# Designing a minibinder against MraZ

A phenylalanine on a helix of MraZ, a bacterial transcriptional regulator, marks this binding site, amid leucine-rich surfaces and scattered charges. The starting binder was a 63-residue minibinder with two helices. All structures and outcomes here were predicted computationally, and none was tested by experiment.

Target sequence: MFLGEYRHSIDAKGRLAIPARFRAELEGGLVITRGLDPCLHIYPKAQWEPLAEKLSNLPVSEPAVRALRRNFFTGAFACEMDKQGRVLIPPALRQYAGLDGDVVIAGLNTYIEVWSAVRWEQELPRFEAGASSLAEQLSNLGIVF

Starting binder: KKYTFEERMIIRKAMRWLMIMYIRLMRKVDESGEDTEENREFRREAERIKMRKYSKLERILNQ

The two are predicted to dock like this:
Amino acid sequence: MFLGEYRHSIDAKGRLAIPARFRAELEGGLVITRGLDPCLHIYPKAQWEPLAEKLSNLPVSEPAVRALRRNFFTGAFACEMDKQGRVLIPPALRQYAGLDGDVVIAGLNTYIEVWSAVRWEQELPRFEAGASSLAEQLSNLGIVF
Amino acid sequence: KKYTFEERMIIRKAMRWLMIMYIRLMRKVDESGEDTEENREFRREAERIKMRKYSKLERILNQ
């Protein structure tokens, strides 16, 4: 279970320390991939494998499914933390998420999002502003929330 | 009940929104600067409520 936000920095080589509270669930390996927003996702290998299987079984005839599969698989980078609990983030992923210096590591329960600190602060008010629209969309699906 | 891909993405957005609102709420508590028993209990209760709603949506996705 990944909860909360943590502030760290990425070094010149692209190494980022994983918050100590998150390390136990990542000891079996992890996958870093592009997010749907301009951020990165980190999955424990145990969570990524079932998700990747489900995504591979979706009908590729749908353009949205093809786009999601490209985003999810083509940038995926499997790795392990080093002895200091750091991960090396490849240059292409750093460029995609704008990671240069200050980063925010946000726990989303089953996975982690890694954001440029600037982008994170810009996104938080937008997430709050979207609450009523999201509640309406859930109601249209018959989901009382 | 079976949801389409797009409908499942709406449910996933709601799950993500719950986690981000939890983060935002904890930031406001942390900005108070007080580590009191009342604030610790408030954090635990807020976490419990958010995770209950999250788990409900997760069960719906897994139907």

Binder helix 1 lay across that phenylalanine, target F127, while helix 2 reached the target's C-terminal tail. Mutations were made in the binder, and each variant was compared with the reference, the best design up to that point.

## 1. Y54V

Y54V underperformed the starting design in silico. The tyrosine, on helix 2, had packed against target N109, and with valine the complex could not be placed confidently. A short, branched side chain may have lacked the reach for this loop.

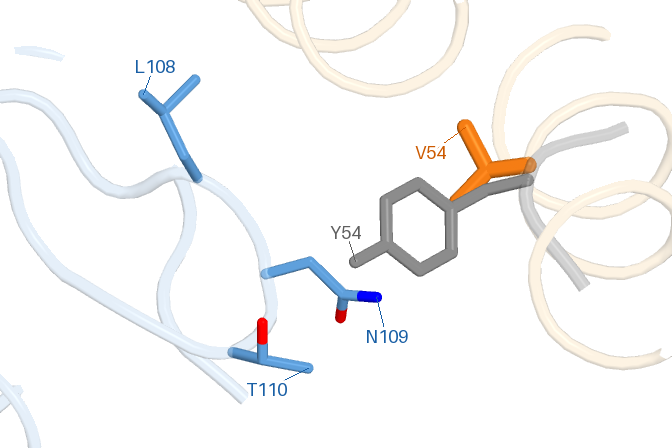
Y54V beside target L108, N109 and T110, with the old side chain gray, the new one orange and target residues blue. Here and below, any dashes link polar atoms that lie close in one sampled model; the text follows the consensus of the predictions, so the two can differ.

## 2. F5Y and Y54F

Together, F5Y and Y54F caused a large predicted loss. Binder F5, on helix 1, had nestled among target L58, A64, V65 and L68, and the variant had no reliable pose. Adding a hydroxyl in that nonpolar patch could have been costly, as could removing one near target N109.

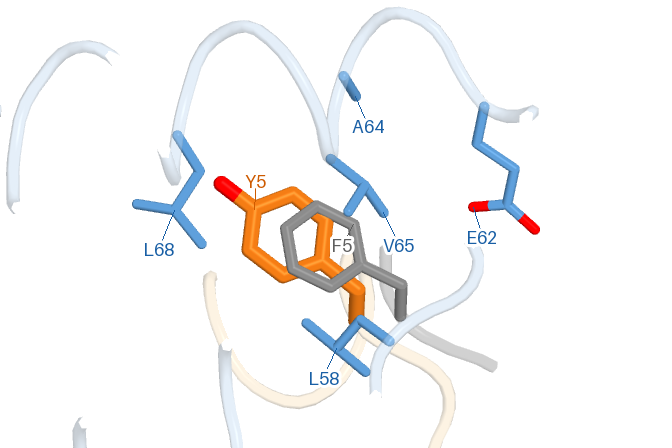
F5Y with target L58, E62, A64, V65 and L68.

## 3. A14M

A14M left the modelled interaction about the same. Methionine kept the alanine's contacts with target L134 and L138 and added A135 and F145. Nearby, binder I10 lost target L141 and binder M21 lost target E128, so gains and losses may have cancelled. Alanine stayed.

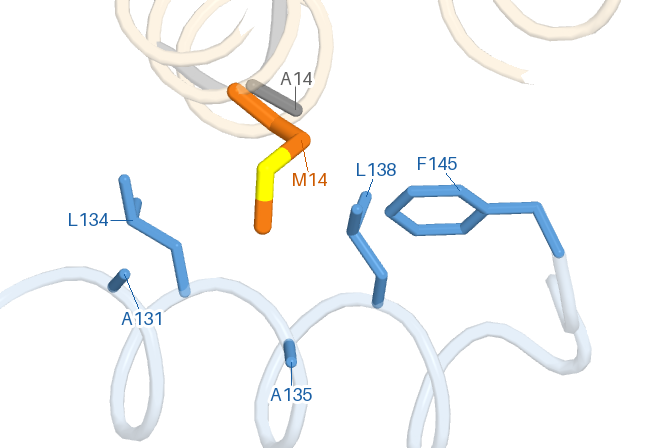
A14M among target L134, A135, L138 and F145.

## 4. K13I and K53L

The pairing of K13I with K53L was computed to be strongly unfavorable. Binder K13 had only grazed target L134, and binder K53 target F145. Nonpolar replacements left no credible pose, and such faint original contacts did not explain why.

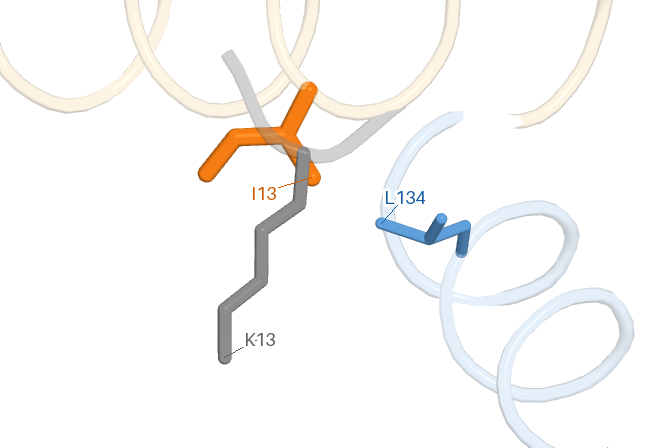
K13I next to target L134.

## 5. W17N

W17N outperformed the starting design in silico and became the reference. Like tryptophan, asparagine hydrogen-bonded to the backbone of target F127 and packed against A131 and L134, so the large ring appeared dispensable in this part of helix 1. A compact donor may have let the binder settle differently: its K56 gained target F145 and its L57 gained target L138, although some helix 1 packing was lost.

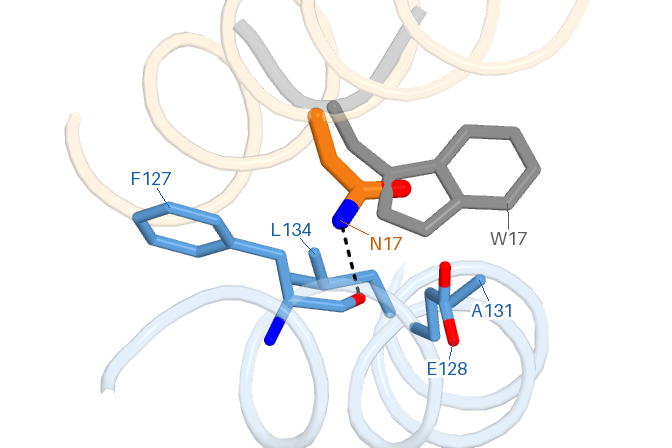
W17N with target F127, E128, A131 and L134.

## 6. K13E and M51L

Combining K13E and M51L gave a predicted gain, and both were carried forward. Glutamate packed against target L134, which lysine had hardly reached, presumably using its nonpolar stem. On helix 2, methionine had brushed target N109, whereas leucine made no persistent contact. Binder E6 and R12 also came near like charges, target E62 and K54. Neither mutation was tested alone, so neither could take the credit.

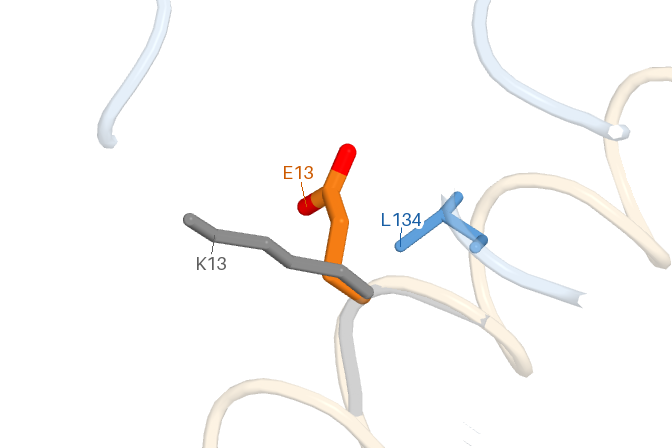
K13E alongside target L134.

## 7. I20M and Y54L

With I20M and Y54L, the modelled interaction became much weaker and no dependable pose emerged. Binder I20 had packed against target L108, W120 and F127, while binder Y54 now both touched and hydrogen-bonded to target N109. Leucine could not supply that bond, but this variant alone could not apportion the blame.

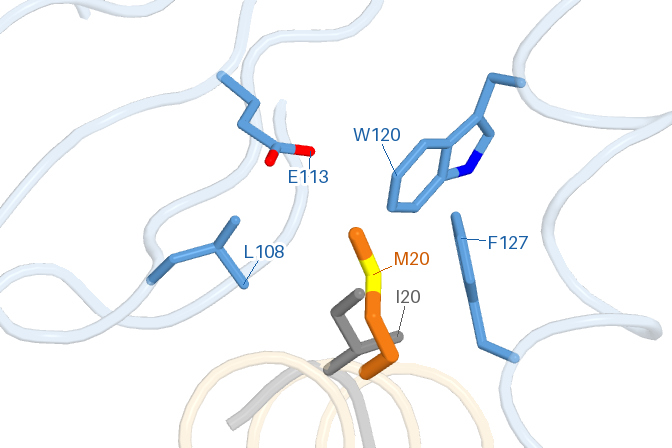
I20M among target L108, E113, W120 and F127.

## 8. N17Y

N17Y was computed to be unfavorable. Tyrosine packed against target F127, G130, A131 and L134 but gave up asparagine's hydrogen bond to the F127 backbone. Taken with the tryptophan result, this suggested that a small donor suited the position better than broad aromatic packing.

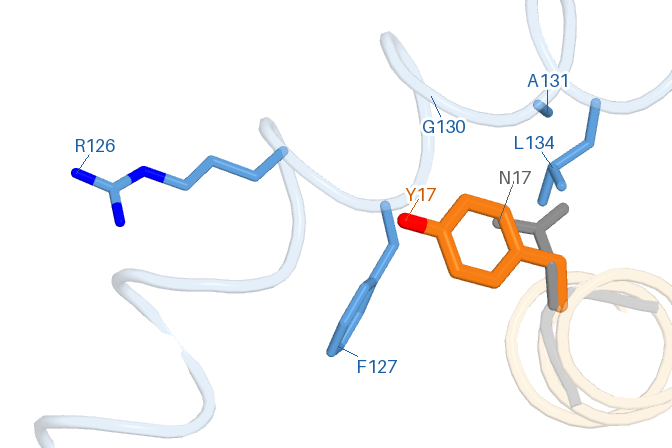
N17Y with target F127, G130, A131 and L134.

## 9. A14P and Y54W

A variant carrying A14P and Y54W underperformed badly in silico, and its placement was uncertain. Proline, which lacks a backbone NH, may have distorted helix 1 where alanine had met target L138. Tryptophan may also have fitted poorly where tyrosine had bonded to target N109.

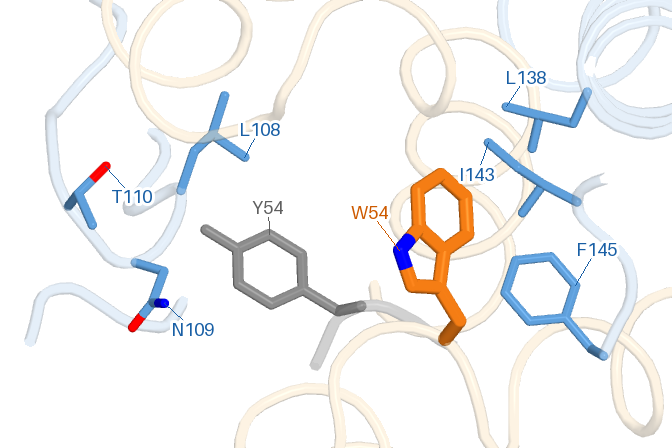
Y54W, with the variant overlaid on the earlier design's pose, near target N109, T110, L138 and F145.

## 10. L57M

L57M produced a large predicted loss. The leucine, on helix 2, had packed against target L138 and F145, and methionine yielded no trustworthy pose. Since both are nonpolar, leucine's branched shape probably mattered.

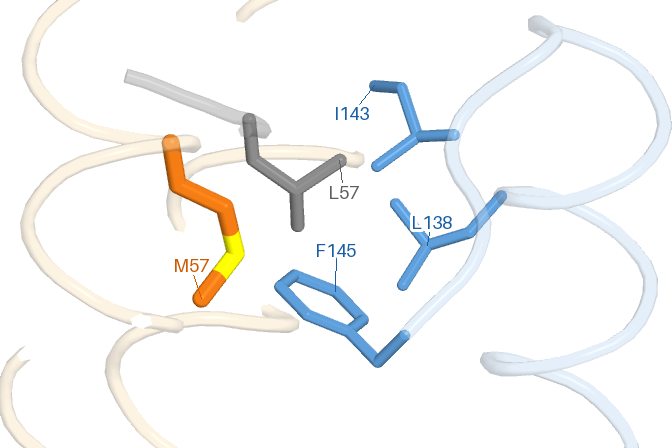
L57M with target L138, I143 and F145.

## 11. I20M

On its own, I20M weakened the modelled interaction. Methionine kept target W120 and F127 but lost L108, and neighboring binder I23 lost target G4 and A106. The flexible chain seemed to fit less snugly than isoleucine. The drop was smaller than in variant 7, suggesting that Y54L had added to the damage there.

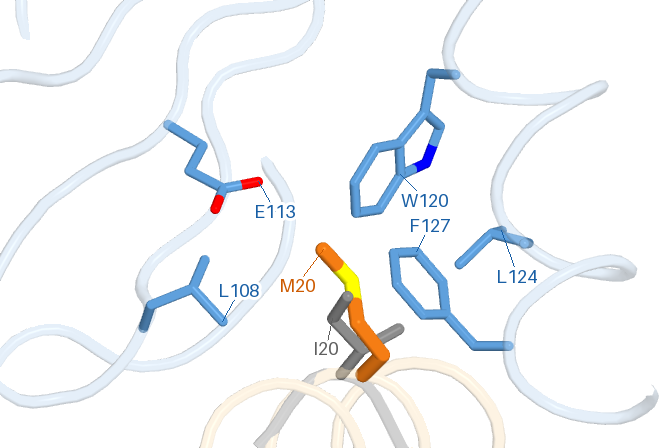
I20M near target L108, W120, L124 and F127.

## 12. I20F

I20F also underperformed the reference in silico. Phenylalanine retained target L108, W120 and F127 and added L124, yet binder I23 again lost target A106. Both replacements were longer than isoleucine and may have disturbed the adjacent packing.

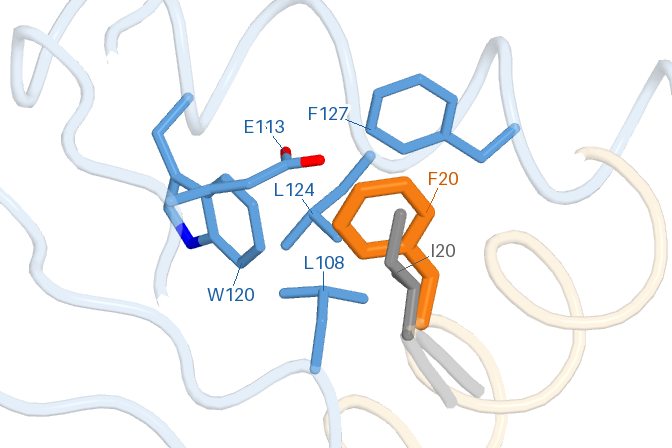
I20F amid target L108, W120, L124 and F127.

## 13. E7L

The modelled interaction grew far weaker with E7L. The glutamate, early in helix 1, had rested against target L141, a seemingly natural partner for leucine. No convincing pose was found, however, and that contact offered no explanation.

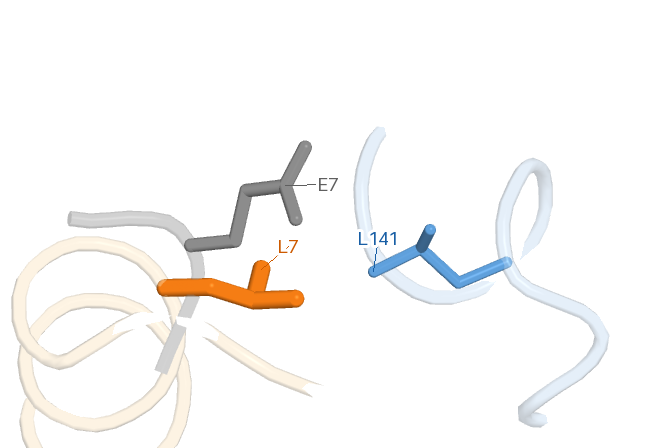
E7L beside target L141.

## 14. M19Y and R27Y

M19Y plus R27Y, both on helix 1, led to a steep predicted loss and an unresolved binding mode. Binder M19 had packed against target L108 and N109, where a rigid ring might not fit. Binder R27, though close to target R7, had formed a salt bridge with target E5 that tyrosine could not replace. Either mutation could have been responsible.

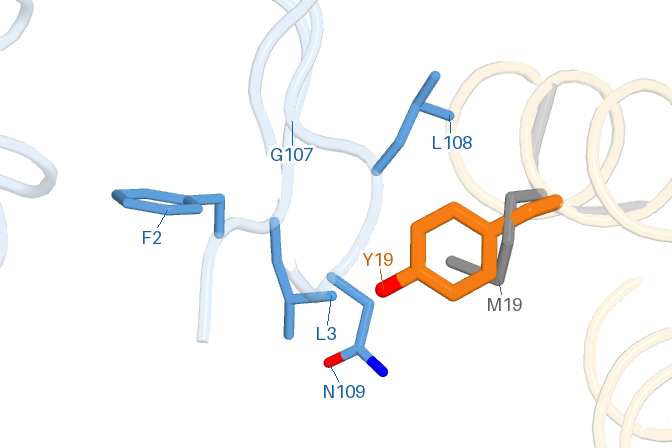
M19Y with target L3, G107, L108 and N109.

## 15. Y3V

Y3V was computed to be highly unfavorable. From the binder's N-terminal loop, tyrosine had packed against target I143, and the valine variant could not be positioned with confidence. The shorter side chain perhaps failed to reach the target's tail.

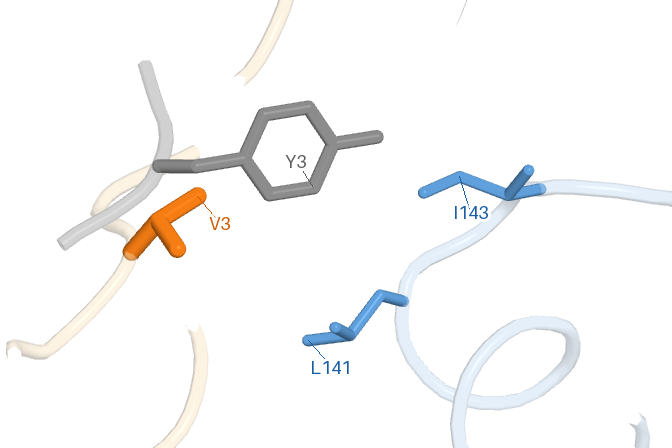
Y3V near target L141 and I143.

## 16. R24L

R24L strengthened the modelled interaction and became the new reference. The arginine, on helix 1, had touched target L124 and formed a salt bridge with target E5, but also sat near the positive target R7. Leucine packed against target L124 and E128, and binder M21 gained target A131. Nonpolar packing and relief from repulsion plausibly outweighed the lost bridge, especially as binder R27 still paired with target E5.

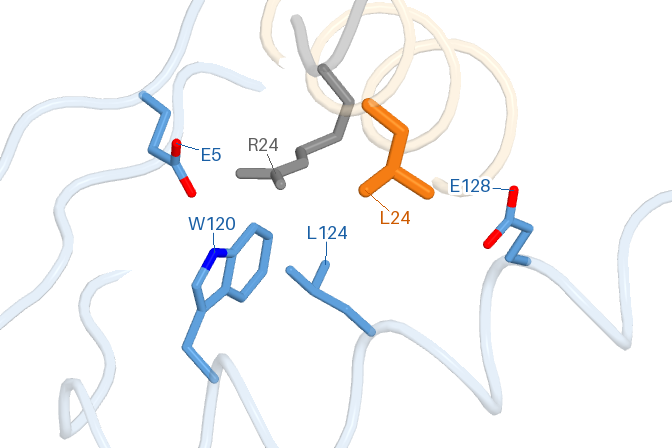
R24L with target E5, W120, L124 and E128.

## 17. K1R

K1R made no appreciable difference in silico. The terminal lysine had hydrogen-bonded to the backbone of target L141, whereas arginine only skimmed that residue, so the bond probably contributed little. Lysine was retained.

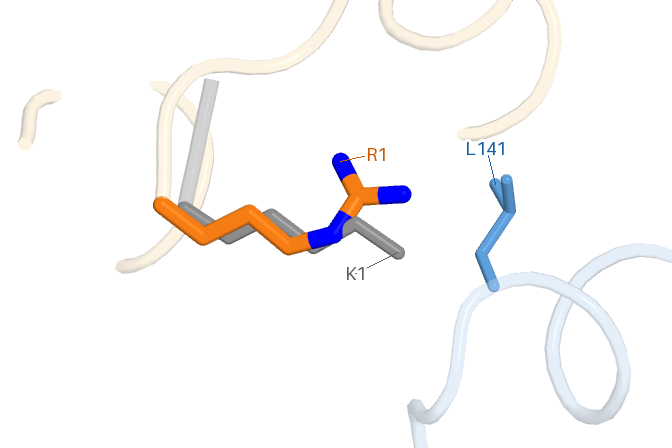
K1R next to target L141.

## The final design

Variant 16 was the best overall. It carried K13E, W17N, R24L and M51L, far outperformed the starting design in silico, and had a confidently predicted interface.

Final binder: KKYTFEERMIIREAMRNLMIMYILLMRKVDESGEDTEENREFRREAERIKLRKYSKLERILNQ

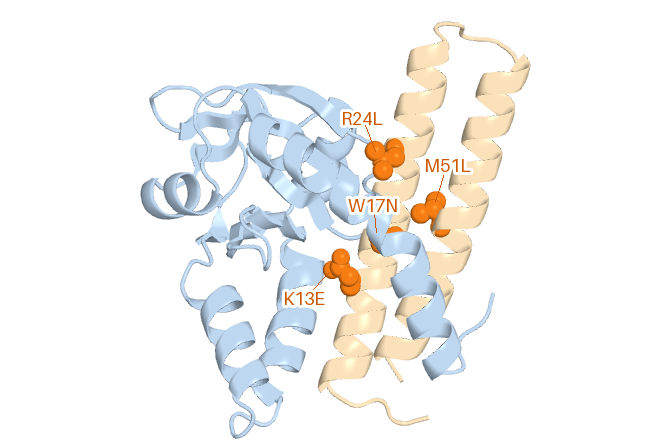
The final complex, with the target pale blue, the binder pale orange and side chains that differ from the start as orange spheres.

## What this target wants from a binder

Along helix 1, the predictions favored a small hydrogen-bond donor at binder position 17 for the target F127 backbone, a compact, branched side chain at 20 against target W120 and F127, and leucine at 24 beside target L124. Binder F5 occupied the nonpolar patch around target L58 and L68. Salt bridges flanked this packing, from binder R16 to target D37 and E113 and from binder R27 to target E5 and E121, though none was tested in isolation.

On helix 2, the predictions favored tyrosine at binder position 54, by target N109 and T110, and leucine at 57, against target L138, I143 and F145. They also favored keeping binder Y3 and E7, and supported E13 and L51 as a pair.

They argued against aromatic bulk at binder position 17, longer side chains at 20, and a positive charge at 24 near target R7. Every variant that replaced binder Y54 fared worse, though most carried a second mutation. Extra contacts or greater hydrophobicity alone did not reliably improve predicted binding.